Student: How does a small protein grip a surface where greasy strand side chains lie among charged ones, which are costly to take out of water? The target is a gamma carbonic anhydrase family protein from Candidatus Altarchaeales.

Its sequence is: MRQQKIHKTAVILDGAKIIGDVNISENSSVFYNAVLRADRMKIIMGKFSNVQDNCIIHAEHNDVLIGDYVSIGHGAIIHGCKISDKCIIGMGAIIMEGAEIKEDCIIGAGAIVTENKVIPENSLVYGIPTKVIRKLTDDEIEYIKQNALTYVELAKKNKIL

The starting minibinder, 63 residues long, is: GVSPRAQKLVDELERDFKAAKTSQAKRNALIKAYDKAEKLPPREEEQFDKVVRKGNFRPGPYN

Predicted starting complex, target first:
Amino acid sequence: MRQQKIHKTAVILDGAKIIGDVNISENSSVFYNAVLRADRMKIIMGKFSNVQDNCIIHAEHNDVLIGDYVSIGHGAIIHGCKISDKCIIGMGAIIMEGAEIKEDCIIGAGAIVTENKVIPENSLVYGIPTKVIRKLTDDEIEYIKQNALTYVELAKKNKIL
Amino acid sequence: GVSPRAQKLVDELERDFKAAKTSQAKRNALIKAYDKAEKLPPREEEQFDKVVRKGNFRPGPYN
């Protein structure tokens, strides 16, 4: 049974497809042509989070849980995994089934987080397969939150256009 | 205080970052420097990490 709960403040832009049991919380957004598909499990997206253009989010064997203040960059693929609060998933990154990204992480563009991998909190991560490069600085952690808030405003502007 | 070995790795990272023309090159420089720092005694590795994180070694853009 498909049971969607999309908060009235959420912004869904043209061409986005939202299929199945998908929850989208306040001030979150789904940008152009992104596909969120919950076949057997559910997709839960926290507050002030964004799924950018052409992203694919698929919940088949595990729920997809996305926290608050998460930015999922253009063309990223998110498959049956958990992304905790205040993370940036770089454009074109792939987060595989069962992976968990702890709070305050930046996953670099094009990185592949392999199945069941756990990325510890405050990590700067890149590569195929991923490698933790270093911990984030305080400025980088603040940037994650500010970036998410920027996308809240950007989504509102794009909705009006 | 920073040990001579930790400072040498910081200096190498600085040169690599200044020479880098792409975000990928910056990321590679960080990976190389941190791989070398892992081989230092824990106190010296911590000295290296502290200097790097206070410096301008951001491989962005992150979006």

Tutor: The binder lays its second helix against the target's Tyr126, Lys131, Ile133 and Arg134, while its closing loop reaches toward Ile106, Leu124 and a target helix. All structures and outcomes here are predictions, untested by experiment. Each variant is compared with the parent, the best design so far.

Student: Could Tyr62Thr weaken the interaction?

Tutor: Yes, it is predicted to. In the binder's closing loop, Tyr62 rests against the target's Ile106, Leu124, Glu140 and Tyr143 and hydrogen-bonds to Glu140. Threonine is probably too short to span that patch, and no reliable binding arrangement emerges.

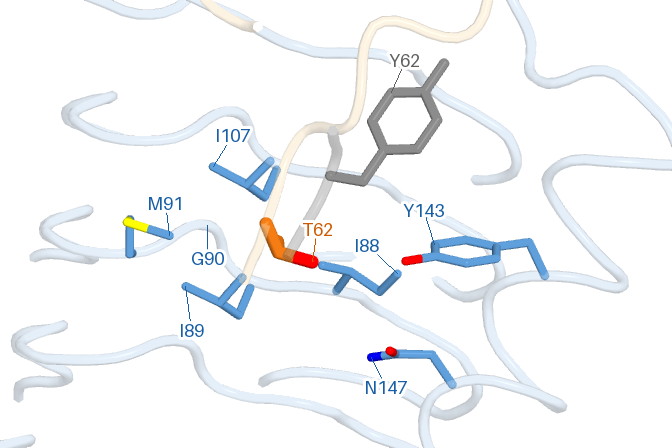
Tyr62Thr, with the old side chain gray, the new one orange and target residues, including Ile88, Met91 and Tyr143, blue. The close-ups each come from a single predicted structure, whose polar contacts are dashed; a bond that most other predictions lack is treated as absent in the text.

Student: Would Tyr34Gln, Pro59Ala and Tyr62Glu together make the binder better?

Tutor: Probably not; it looks worse and cannot be placed with confidence. It gives up the second-helix ring lying on the target's Ile133 and Arg134, the loop proline touching Leu124, and the ring at 62. Glutamate might also repel the target's Glu140, but the blame cannot be divided.

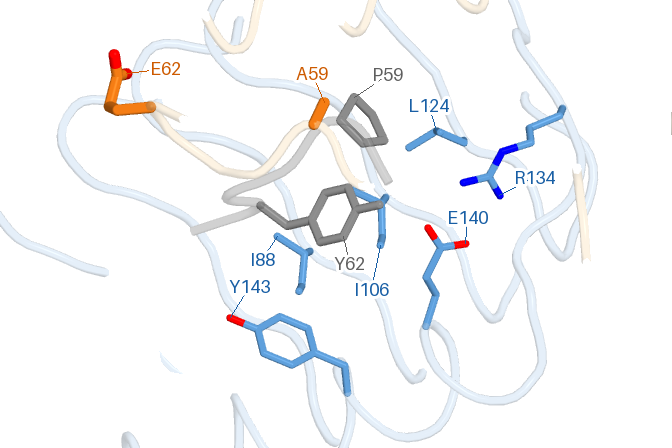
Tyr62Glu and Pro59Ala laid onto the parent's pose, with target Ile106, Leu124 and Glu140.

Student: Is Tyr62Trp likely to hurt the interaction?

Tutor: Yes, it is expected to, and the binder's placement becomes uncertain. Tryptophan stays aromatic, but its different shape may not preserve tyrosine's packing and hydrogen bond to the target's Glu140.

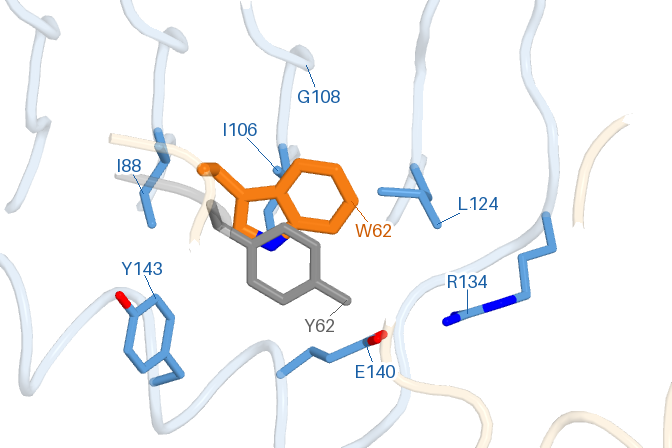
Tyr62Trp with target Ile106, Leu124, Glu140 and Tyr143.

Student: Where does Tyr62Phe land relative to the parent?

Tutor: Below it in the predictions, with no dependable pose. Only the hydroxyl is removed, which suggests that the bond to the target's Glu140 matters in this parent.

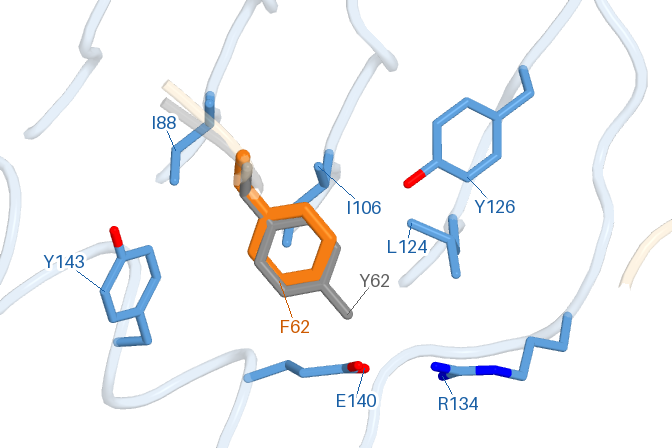
Tyr62Phe with target Ile106, Glu140 and Tyr143.

Student: Does Gln24His reduce affinity?

Tutor: No, predicted affinity increases. Neither residue at this second-helix position touches the target consistently. Elsewhere, binder Ile31 gains contact with target Tyr126, while binder Pro59 eases off target Leu124, which leaves the gain without a clear explanation. This variant becomes the parent.

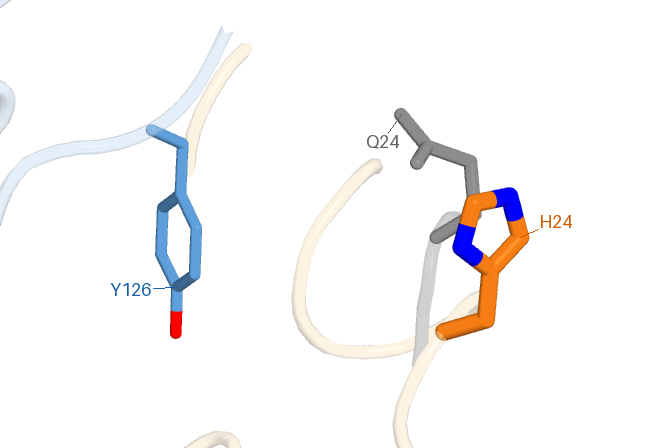
Gln24His with target Tyr126.

Student: Could Tyr34Phe weaken the interaction?

Tutor: Yes, modelled binding is far weaker, with no settled pose. Phenylalanine keeps the ring that covers the target's Ile133 and Arg134, so the hydroxyl seems important, though the contacts don't show why.

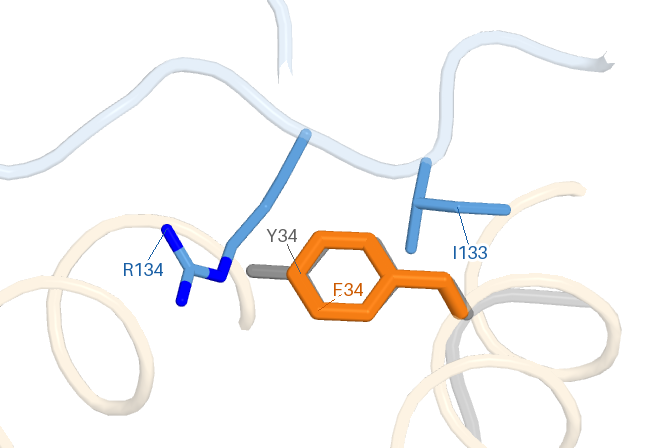
Tyr34Phe laid onto the parent's pose, with target Ile133 and Arg134.

Student: Would Tyr62Leu improve the binder?

Tutor: Probably not; it looks far worse and finds no convincing fit. Leucine offers neither a flat ring against the target's Ile106 and Tyr143 nor a hydrogen bond to Glu140. Greasiness alone seems insufficient.

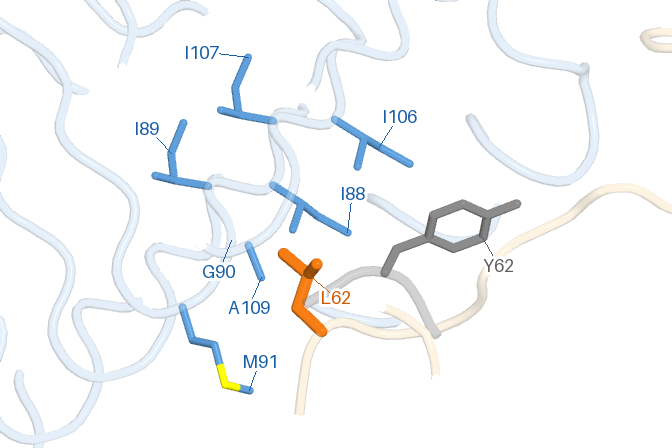
Tyr62Leu with target Ile88, Met91 and Ile106.

Student: Is Arg27Gln likely to hurt?

Tutor: Yes, predicted binding suffers. Arg27, on the binder's second helix, lies against the target's Tyr126. Glutamine leaves the pose in doubt, perhaps because a shorter polar side chain covers that ring poorly.

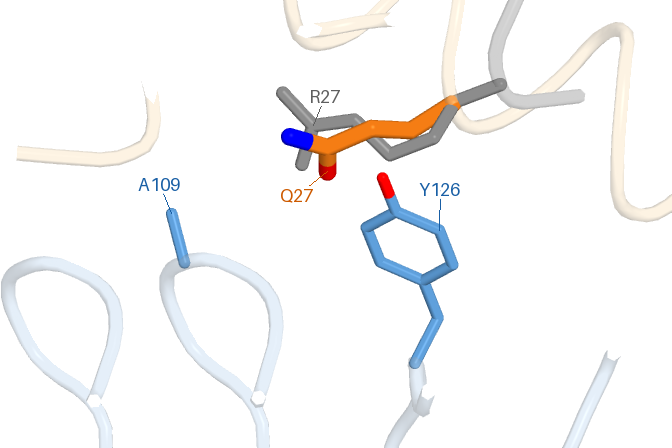
Arg27Gln with target Ala109 and Tyr126.

Student: Where does Pro59Val land against the parent?

Tutor: Far below it, as computed, with no trustworthy placement. In this parent, Pro59 only grazes the target's Leu124, Tyr126, Arg134 and Glu140. Its value may lie in restricting the backbone and so shaping the loop.

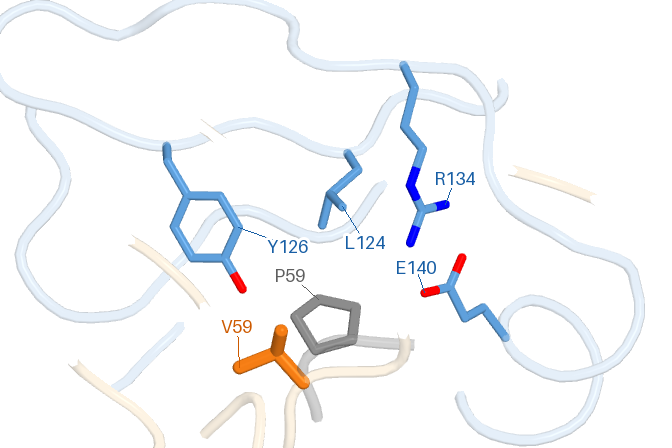
Pro59Val with target Leu124, Tyr126, Arg134 and Glu140.

Student: Does Arg27Phe reduce affinity?

Tutor: No, predicted affinity rises greatly. Where arginine meets only the target's Tyr126, phenylalanine also meets Gly108, Leu124 and Ile133, a largely nonpolar patch that plausibly suits a broad, uncharged ring. Binder His24 now leans on target Tyr126, and binder Pro59 returns to Leu124.

Binder Tyr62 loses its packing and hydrogen bond with target Glu140 but gains a backbone-to-backbone hydrogen bond with Met91. A salt bridge from binder Glu38 to target Lys131 also goes. Phe27 is carried forward.

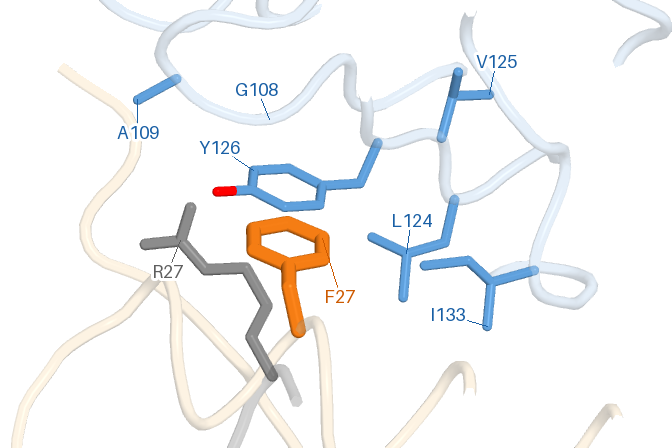
Arg27Phe with target Gly108, Leu124, Tyr126 and Ile133.

Student: Could Arg58Thr, Pro61Gly and Tyr62Trp together weaken the interaction?

Tutor: Unlikely; they are predicted to strengthen it. In the loop, Thr58 keeps arginine's contact with the target's Glu140 and adds a hydrogen bond to it. Gly61 brushes target Met91 and Ala109, where proline has no lasting contact. Trp62 retains tyrosine's current packing against target Ile88, Ile106 and Tyr143, and the Met91 bond. Binder Arg53 leaves target Thr137, and binder Asn63 leaves target Gln52 and Tyr151.

Tryptophan alone hurts the starting design, so context seems to matter: it may be tolerated once position 62 no longer bonds to Glu140. No single edit can take the credit, and all three enter the parent.

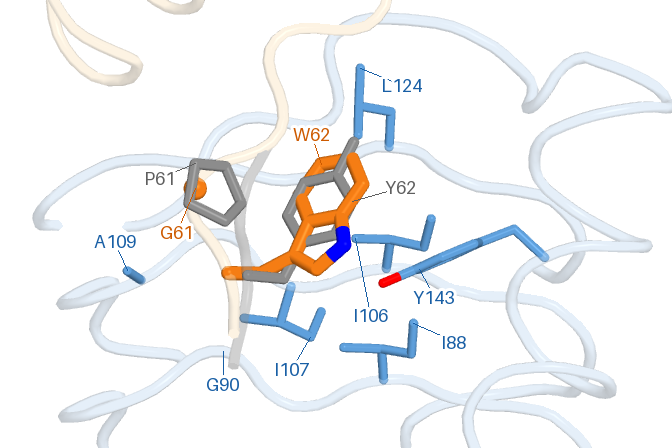
Tyr62Trp and Pro61Gly with target Ile88, Ile106, Ala109 and Tyr143.

Student: Would Arg53Trp make the binder better?

Tutor: Probably not; it looks far worse. From the binder's third helix, Arg53 hydrogen-bonds to the backbone of target Leu136. Tryptophan instead rests on target Thr137, apparently a poor exchange for that polar anchor.

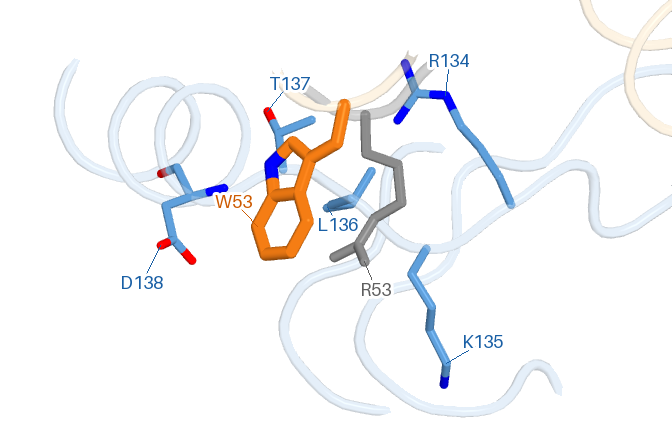
Arg53Trp with target Lys135, Leu136 and Thr137.

Student: Is Asp49Leu likely to hurt the interaction?

Tutor: Yes, the predicted harm is large. Asp49, also on the third helix, just skims the target's Arg134, and leucine makes no persistent contact. Losing a negative charge near that arginine may matter, but so light a contact hardly explains the drop.

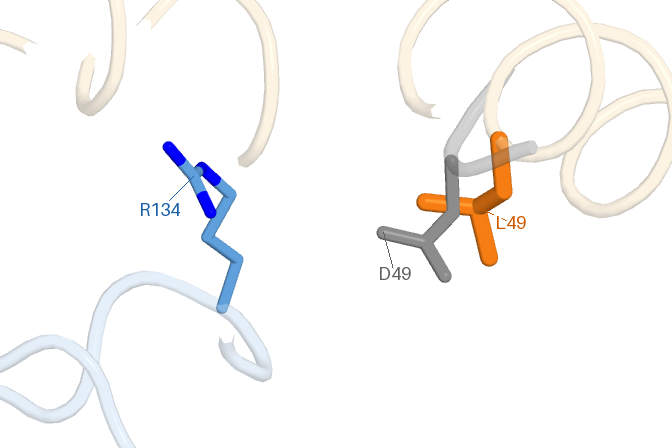
Asp49Leu with target Arg134.

Student: Where does Tyr34Asn land relative to the parent?

Tutor: Far below it, by prediction. Tyrosine's packing against the target's Ile133 and Arg134 gives way to glancing contact with Lys131, Val132 and Ile133. Since phenylalanine also fares badly, the position seems to need both ring and hydroxyl.

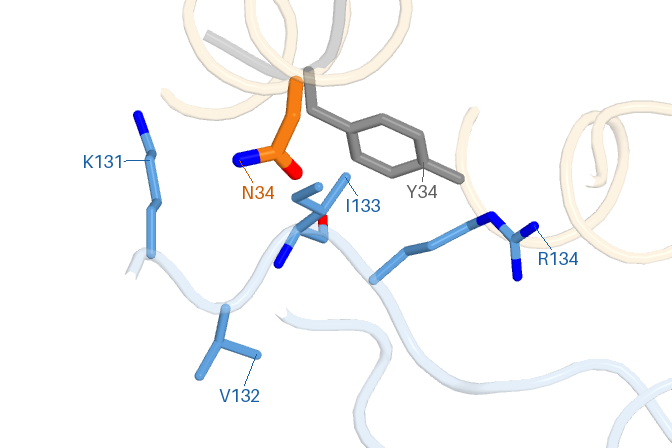
Tyr34Asn with target Lys131, Val132, Ile133 and Arg134.

Student: Does Phe27Leu reduce affinity?

Tutor: Yes, computed affinity falls sharply. Leucine keeps the target's Tyr126 but loses Gly108, Leu124 and Ile133, and binder Pro59 slips off Leu124 too. Binder Glu38 and Arg53 regain target Lys131 and Thr137, respectively, without making up the difference. The ring's breadth appears to count.

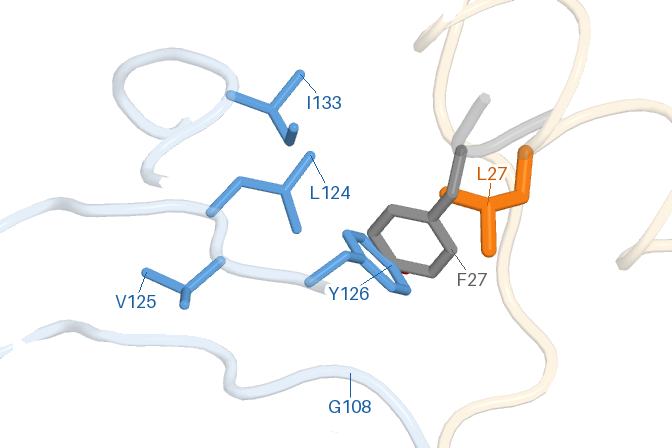
Phe27Leu with target Gly108, Leu124, Tyr126 and Ile133.

Student: Could His24Lys, Leu30Asp and Gly61Tyr together weaken the interaction?

Tutor: Yes, it is expected to be far weaker, and no credible complex forms. The parent's His24 both touches and hydrogen-bonds to target Tyr126. Leu30, on the same helix, lightly meets target Leu124, Ile133 and Arg134, where aspartate might bury a charge. Tyrosine at 61 could crowd target Met91 and Ala109. Any of these might be responsible.

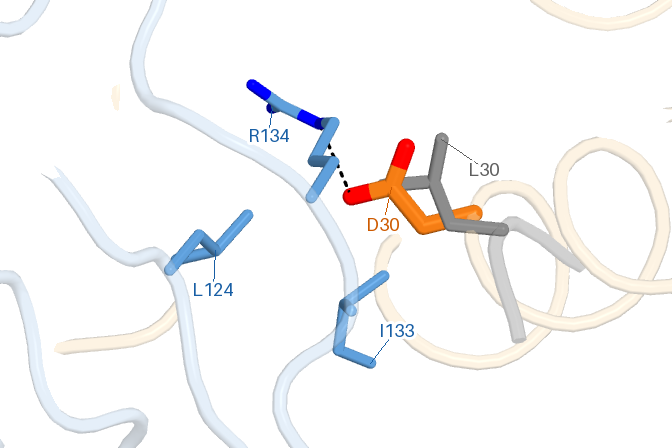
Leu30Asp with target Leu124, Ile133 and Arg134.

Student: Which design is best overall?

Tutor: The one carrying Gln24His, Arg27Phe, Arg58Thr, Pro61Gly and Tyr62Trp. It is predicted to be far better than the start, with a confidently modelled interface.

Its sequence is: GVSPRAQKLVDELERDFKAAKTSHAKFNALIKAYDKAEKLPPREEEQFDKVVRKGNFTPGGWN

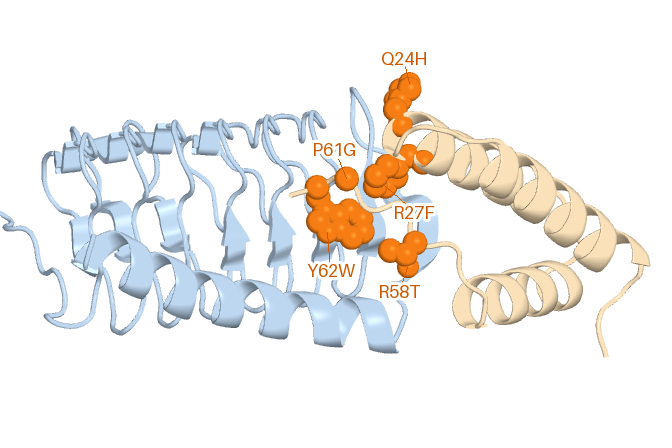
The final complex, with the target pale blue, the binder pale orange and side chains that differ from the start as orange spheres.

Student: What does this target want from a binder?

Tutor: The predictions favor three aromatic anchors: phenylalanine at 27 over the target's Leu124, Tyr126 and Ile133; tyrosine at 34 against Ile133 and Arg134; and a large ring at 62 against Ile106 and Tyr143. That last ring can be tyrosine, or tryptophan in the company of binder Phe27, Thr58 and Gly61.

Around them, they favor Pro59 and Asp49 in the binder, plus hydrogen bonds from His24, Arg53 and Thr58 to the target's Tyr126, Leu136 backbone and Glu140, respectively. Binder Asp35 also pairs with target Lys131, Phe57's backbone with Arg134, and Asn63 with Tyr143 and Asn147, though no variant probes these. The predictions argue against shrinking the anchors, swapping Pro59 for valine, or trading the charges at 49 and 53 for greasy bulk.